A leucine that follows a glycine at the end of a strand is the landmark of this site on bacterial acylphosphatase. Just past it runs a glycine-rich loop, where much of what a binder can reach is backbone.

The target sequence is: MAKTAFKGYLSGLVQGVGMRYSVSQVAKEIGVSGGYVRNLRDGRVEVYIEGDEERVEELKRILESNEVGTGQIEEVEGEWLEPQENLTEFEIRK

The starting design, a 64-residue minibinder, is: DNLLSPEEKRAIWRRLLREAREAYYTYASAKKRGKDYAALRARWLFYNALFVDFQNRYAKDMPQ

This is the structural model for those sequences.
């Protein structure tokens, strides 16, 4: 299966609302290979996802459709990348 | 800030978040209904910036 990565930036009601935890749980349920989620000082949330292309696409679609179940994601800005970190777990970063 | 207790900081944090959240939903409702939402979006962004600035300023001093 093809491996890919996506790095996204979430805008909206995304900090202080449990977003990082909820994204990490969805990522684990989908089974991406790894990644991270963290708050940015500009008020956005950064998400980096590595894994099988179909699974990374599924998590990206959940973010874009505001289906995480907490907060309100108004916009996802991001880019597809070659896997850069070879992470084996999904972690919450500060 | 030495003038605010951790409890006072948490209370302000919660109030600012509530204000940003209310401003967001007002804006989002207008947008969904096809109403003019530009001023409402600017208001939401203003309150969100206040929330984010407070959180950034006091993150090391708050227990969350």
């Amino acid at each position: 299966m093809a491996k890919t990565a996506f790095k996204g930036y979430l805008s909206g009601l995304v900090q202080g609302v449990g977003m990082r935890y909820s994204v990490s749980q969805v990522a684990k349920e989908i089974g991406v290979s790894g990644g991270y989620v963290r708050n940015l000082r500009d008020g956005r949330v950064e998400v980096y996802i590595e894994g099988d292309e179909e699974r990374v696409e599924e998590l990206k679609r959940i973010l874009e459709s505001n289906e995480v179940g907490t907060g309100q994601i108004e916009e996802v800005e991001g880019e597809w990348l070659e896997p850069q970190e070879n992470l084996t777990e999904f972690e919450i970063r500060k | 800030d030495n003038l605010l207790s951790p409890e006072e900081k948490r209370a302000i944090w919660r109030r600012l978040l509530r204000e940003a959240r209310e401003a967001y939903y007002t804006y989002a409702s207008a947008k969904k209904r096809g109403k003019d939402y530009a001023a409402l979006r600017a208001r939401w962004l203003f309150y969100n910036a206040l929330f984010v600035d407070f959180q950034n300023r006091y993150a090391k001093d708050m227990p969350q």

All structures and binding effects here are model predictions, and experiments might show something different.

The binder presents two helices. On helix 1, Trp13 and Leu17 rest on target Gly16, while Arg21, Tyr24 and Tyr25 gather around the landmark, target Leu13. Tyr27 and Lys31 engage target Glu74. Helix 2 spans the target's Gly12, Gln15, Gly43 and Arg41. Each variant is made from, and compared with, the best design so far, called the working design.

Per the model, binding after V52S moves sharply downward. Binder Val52 sits against target Gly43, and with serine there the complex has no reliable placement. Glycine offers a flat patch of backbone, which a small polar side chain probably covers poorly.

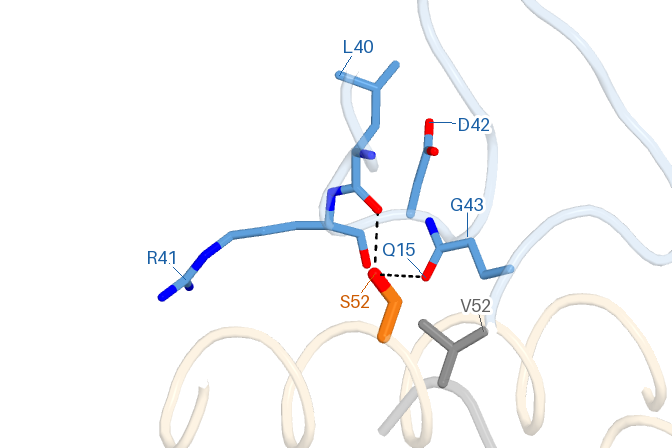
V52S near target Arg41, Asp42 and Gly43, with the old side chain gray, the new one orange and target residues blue. Throughout, dashed lines are the polar contacts of just the one model drawn; the text counts only contacts that most of the models share.

For the L17W variant, the predicted strength of binding shrinks. Leucine in helix 1 lies on target Gly16; tryptophan instead hydrogen-bonds to that residue's backbone and leans on target Val17. The new bond may not make up for leucine's fit.

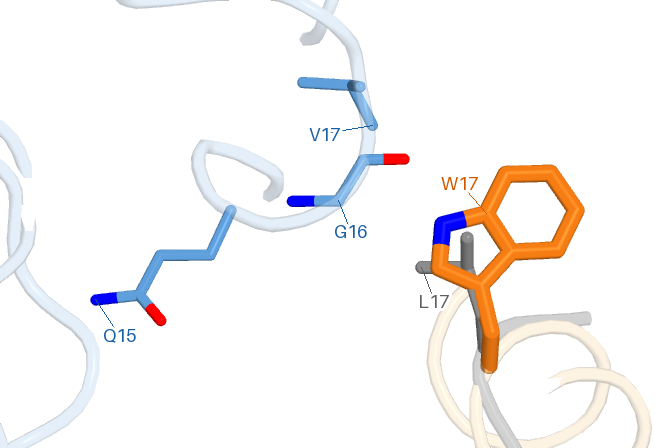
L17W beside target Gln15, Gly16 and Val17.

Once N2D is introduced, the modelled interaction persists essentially unaltered. Neither asparagine nor aspartate in this N-terminal loop keeps contact with the target, so the working design stays as it is.

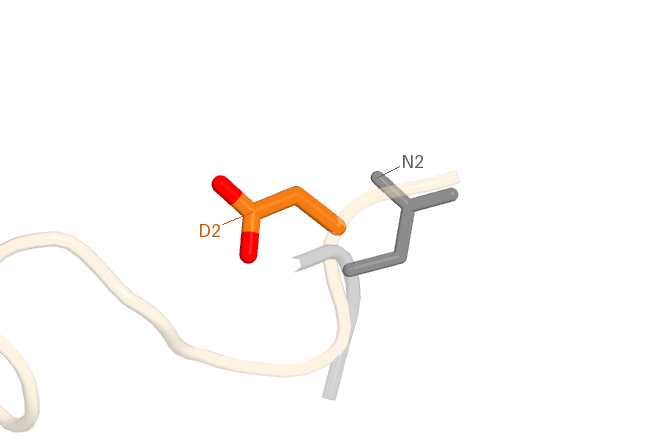
N2D, with no target residue close enough to draw.

With L17D+F51L+Q55E applied, predicted binding is greatly reduced. The binder shifts: Asp17 only grazes target Val17, Leu51 lies on target Gly16 where phenylalanine covered Gln15, and Glu55 trades a hydrogen bond to target Gln15 for bonds to the backbone of Gly16 and Gly18. Binder Trp13 and Asn48 find new hydrogen bonds, but Tyr24 and Tyr25 leave target Gln72. No single edit can be blamed.

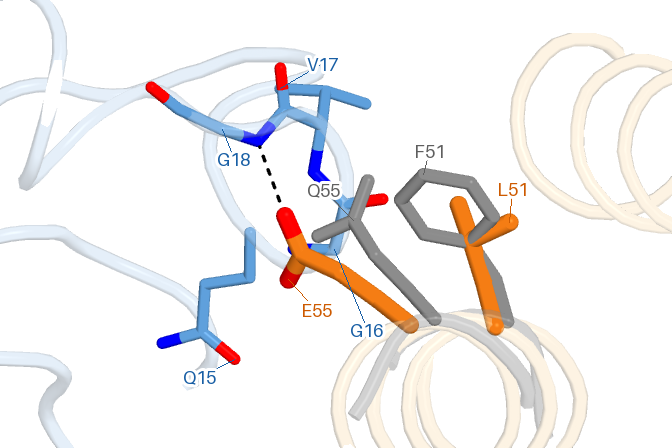
Q55E and F51L near target Gln15, Gly16 and Gly18, with the old binder laid onto the new pose.

After V52G+Q55A+N56D, computed binding falls steeply. The model cannot settle on a complex. In helix 2, the edits remove valine's cover over target Gly43, glutamine's bond to target Gln15, and the asparagine that bonds to the backbone of target Arg41. Glycine may also loosen the helix.

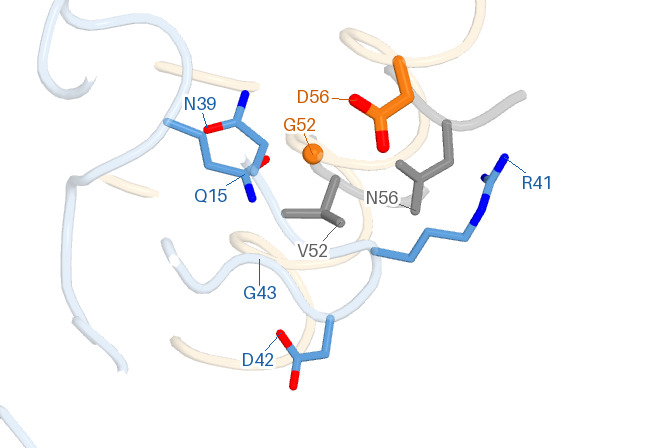
V52G and N56D near target Arg41, Asp42 and Gly43.

For the L3G+W44F variant, the predicted strength of binding grows. Position 3, in a loop, has no lasting contact either way. In helix 2, tryptophan meets target Gly12, whereas phenylalanine covers both Gly12 and Leu13, and the binder's own Arg41 gains a salt bridge to target Glu74. The edits are not tested separately here, and both enter the working design.

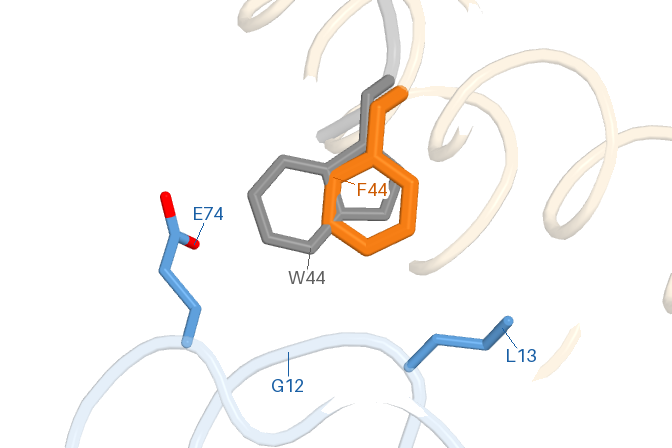
W44F beside target Gly12, Leu13 and Glu74.

Once Y24D+F44H is introduced, the modelled interaction weakens drastically. No dependable binding arrangement emerges. Both original rings touch target Leu13, with Tyr24 also reaching Gln72 and Phe44 reaching Gly12. A carboxylate and a polar imidazole are probably poor company for a leucine.

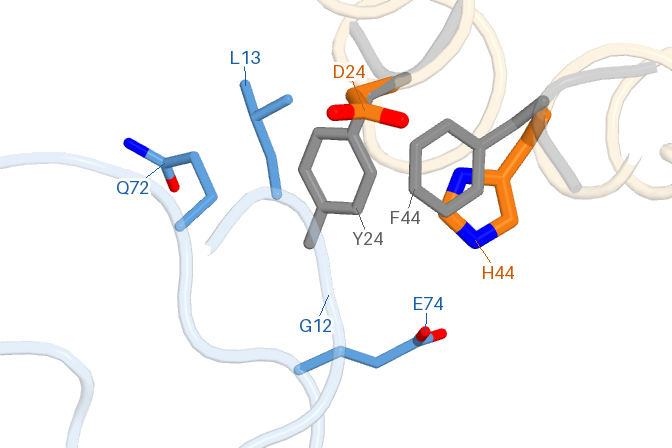
Y24D+F44H near target Gly12, Leu13 and Gln72, with the variant laid onto the earlier design's pose.

With Q55E applied alone, binding is expected to be much reduced. Binder Gln55 hydrogen-bonds to target Gln15, but glutamate merely brushes Gln15 and Asn39, and binder Phe44 slips off target Gly12. Although similar in shape, glutamate is charged and cannot donate a hydrogen bond, and either difference could matter.

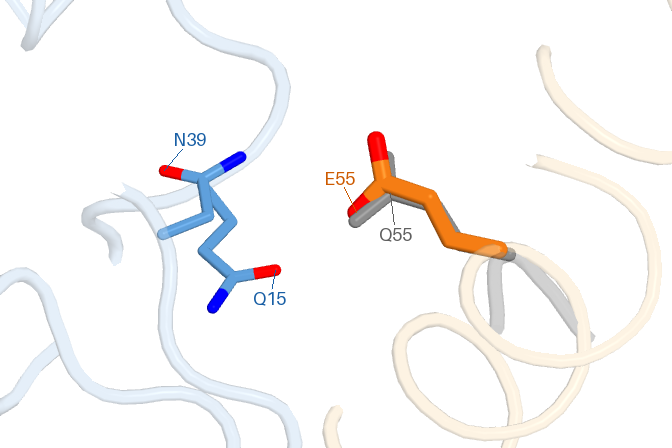
Q55E beside target Gln15 and Asn39.

Per the model, binding after F51Y moves downward. The helix 2 ring still lies on target Gln15, and its new hydroxyl allows a hydrogen bond to that residue's backbone. The contacts do not explain the loss, though taking a hydroxyl out of water may cost more than the bond returns.

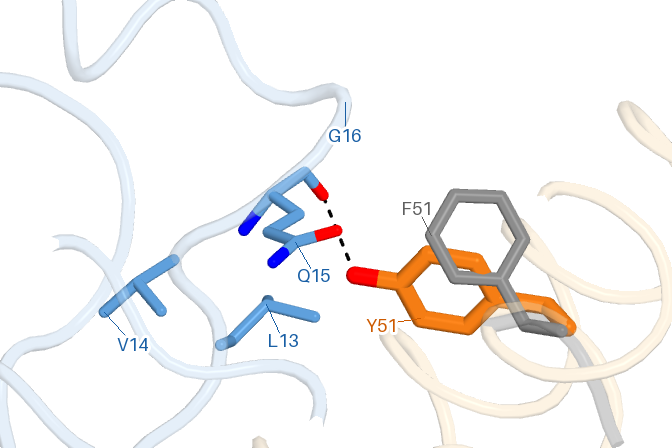
F51Y beside target Val14, Gln15 and Gly16.

For the N48T+Q64P variant, predicted binding strength shrinks greatly. Asn48 in helix 2 only skims target Gly12, and threonine has no regular contact. At the binder's C-terminus, Gln64 hydrogen-bonds to target Arg20 and, through its backbone, to Lys94; proline scarcely reaches either. Those lost bonds may matter, as may threonine's poor fit to a helix.

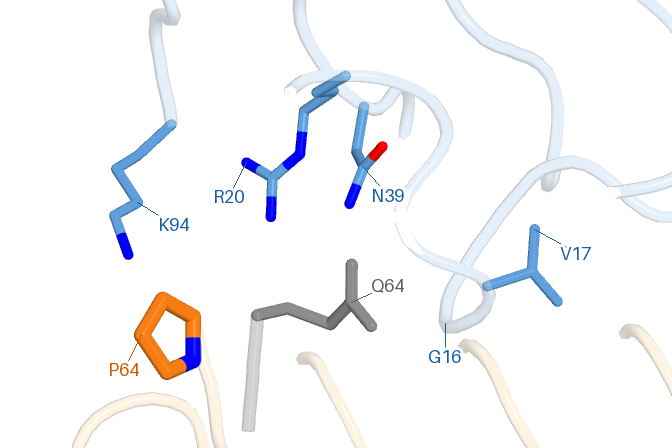
Q64P near target Arg20, Asn39 and Lys94.

Once Y25W+F44Y is introduced, the computed interaction weakens. Binder Tyr25 rests on target Leu13 and Gln72, but tryptophan holds neither. Tyr44 hydrogen-bonds to the backbone of target Gly12, giving up phenylalanine's packing on Gly12 and Leu13. Together they uncover the leucine, a plausible cause.

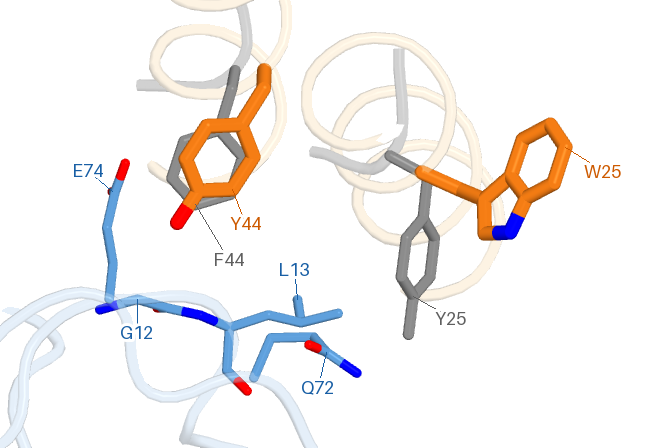
F44Y and Y25W near target Gly12, Leu13 and Gln72.

With L17Y+F51L+V52I applied, predicted binding is heavily reduced. Binder Leu17 touches the target only lightly in the working design, while tyrosine settles on target Leu13 and Val17. Ile52 keeps target Gly43 and adds Gln15, but Leu51 nearly loses the hold phenylalanine has on Gln15. Losing that ring or crowding the interface could each contribute.

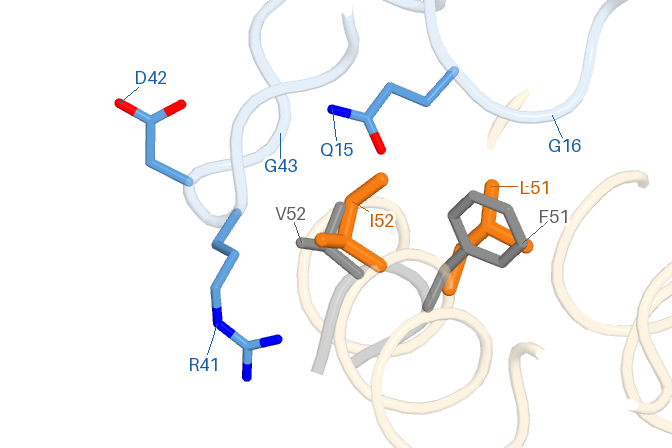
V52I and F51L near target Gln15, Gly16 and Gly43.

Per the model, binding after N48Y moves upward. Where asparagine hardly reaches target Gly12, tyrosine extends from helix 2 to pack against target Leu13 and Gly43 and to hydrogen-bond with the backbone of Gln15 and Gly43. It appears to fill unused space, with a ring for the nonpolar surface and a hydroxyl for the backbone. N48Y joins the working design.

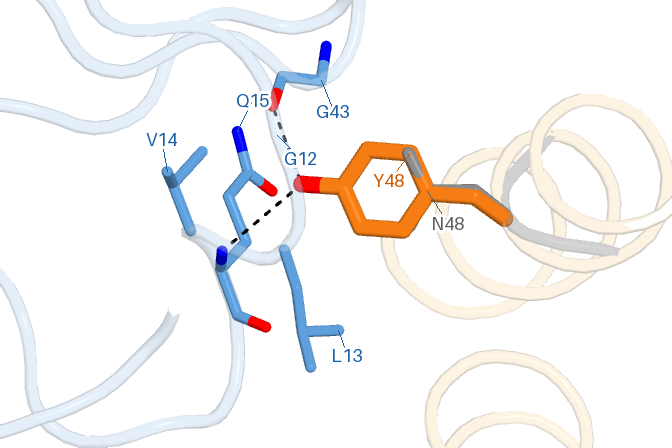
N48Y among target Leu13, Gln15 and Gly43.

For the S29G+M62V+Q64G variant, the modelled strength of binding grows. Position 29 in helix 1 and position 62 in the tail have no sustained target contact before or after. Gln64 also has none in the current working design, whereas Gly64 uses its backbone to hydrogen-bond with target Arg20, Asn39 and the backbone of Gly16. A small, flexible terminus may tuck in more easily, although no variant isolates this edit. All three are carried forward.

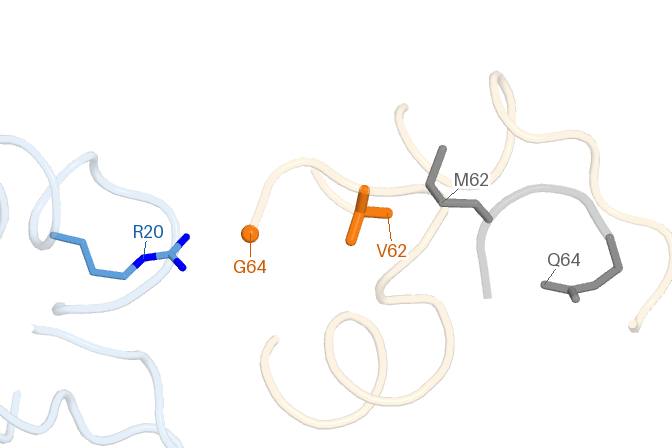
Q64G and M62V with target Arg20, the old binder laid onto the new pose.

Once Y24F is introduced, the predicted interaction persists at about the same strength. The helix 1 ring keeps target Leu13 and Gln72 and adds Glu74, while binder Arg41 loses its salt bridge to that glutamate. The hydroxyl seems dispensable, but with no gain the working design keeps Tyr24.

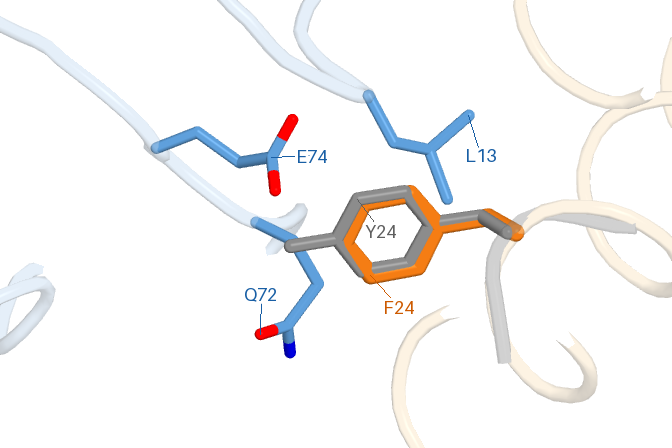
Y24F beside target Leu13, Gln72 and Glu74.

With F44W applied, binding is expected to be roughly maintained. Tryptophan now covers target Gly12 and Leu13 just as phenylalanine does, though binder Tyr48 loses target Leu13 and binder Arg41 loses its salt bridge to target Glu74. Either ring suits this background, which cautions against crediting the earlier L3G+W44F gain to phenylalanine alone. Phe44 stays.

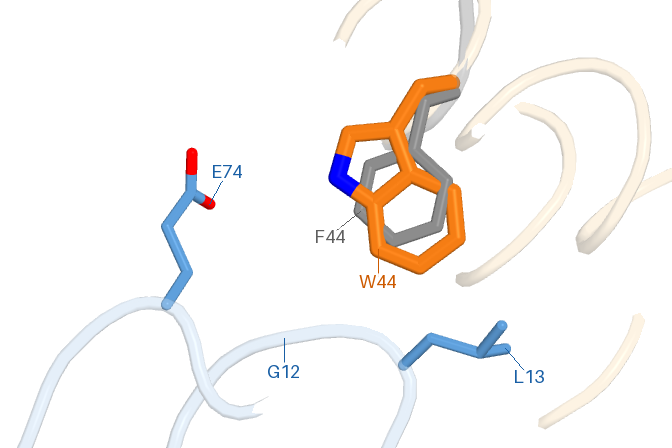
F44W beside target Gly12, Leu13 and Glu74.

After R21D+F51Y+V52A, computed binding moves far downward. The model finds no convincing way to seat the binder. Arg21, which lies along target Leu13, becomes short and acidic; the ring on target Gln15 gains a hydroxyl; and the cover over target Gly43 shrinks. The result echoes earlier losses at positions 51 and 52, so it says little about R21D itself.

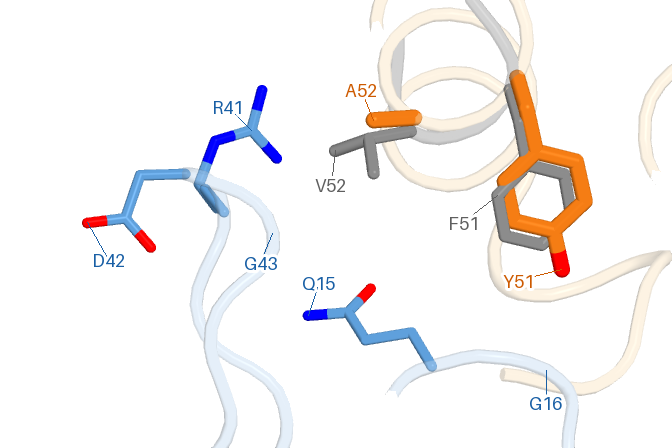
F51Y and V52A near target Gln15 and Gly43, with the variant laid onto the earlier design's pose.

For the R21K variant, predicted binding strength holds about level. Lysine in helix 1 lies against target Leu13 as arginine does, and binder Tyr25 regains contact with that leucine. Both basic residues have long nonpolar stems, which probably do the packing. The working design retains Arg21.

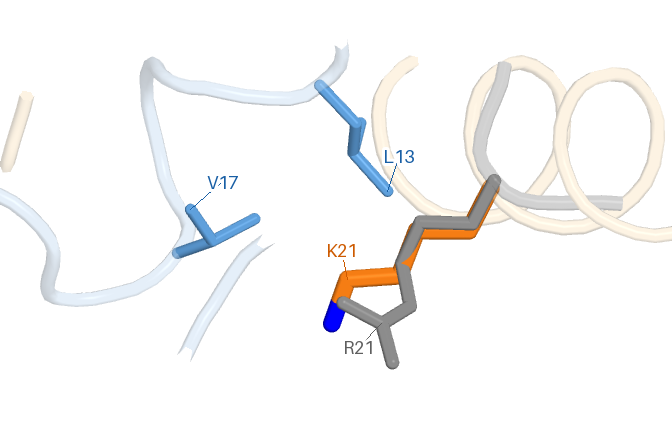
R21K beside target Leu13 and Val17.

Once F51E is introduced, the modelled interaction weakens. Binder Phe51 lies across target Gln15, whereas glutamate makes only glancing contact with Gln15 and Gly16. It lacks the broad nonpolar face this position seems to prefer, and it is not adopted.

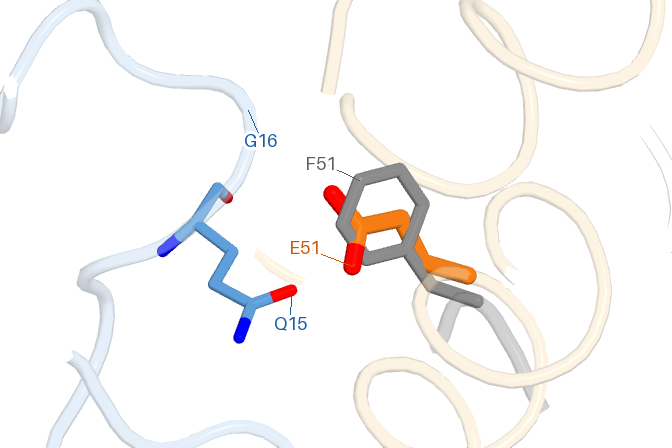
F51E beside target Gln15 and Gly16.

The best design overall carries L3G+S29G+W44F+N48Y+M62V+Q64G. It is predicted to bind far better than the start, and its interface is modelled with confidence.

Its sequence is: DNGLSPEEKRAIWRRLLREAREAYYTYAGAKKRGKDYAALRARFLFYYALFVDFQNRYAKDVPG

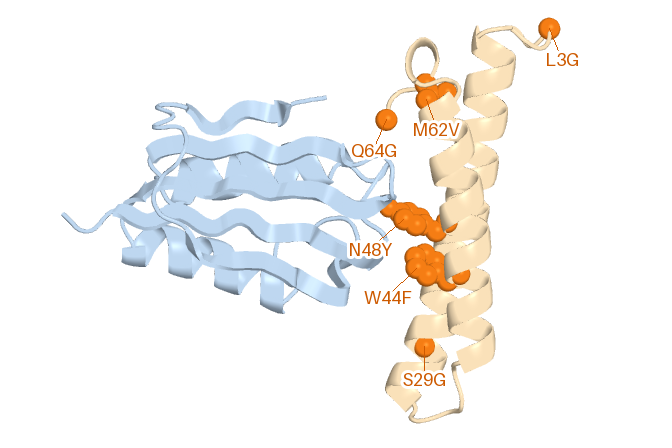
The whole final complex, with the target pale blue, the binder pale orange and side chains that differ from the start as orange spheres.

Against this target, the predictions favor surrounding Leu13 with rings and long side chains: tyrosine or phenylalanine at binder position 24, phenylalanine or tryptophan at 44, and arginine or lysine at 21. Tyrosine at 48, the clearest single gain, reaches both that leucine and the nearby target backbone. Binder Tyr25 holds target Gln72, and Tyr27, Lys31 and Arg41 engage target Glu74, though the Arg41 salt bridge appears expendable.

Around target Gln15, Gly16 and Gly43, the predictions favor leucine at binder position 17, phenylalanine at 51, valine at 52 and a neutral glutamine at 55. Binder Asn56 bonds to the backbone of target Arg41, and a terminal glycine can reach target Arg20 and Asn39, but neither position is tested alone.

The changes to avoid, on these predictions, are acidic residues facing target Gln15, small or polar replacements for binder Val52, and, more tentatively, polar substitutes for the rings on target Leu13. An extra hydrogen bond is no guarantee either: Trp17 and Tyr51 each add one and still lower predicted binding, whereas Tyr48 brings its bonds along with new packing at a position that was contributing little.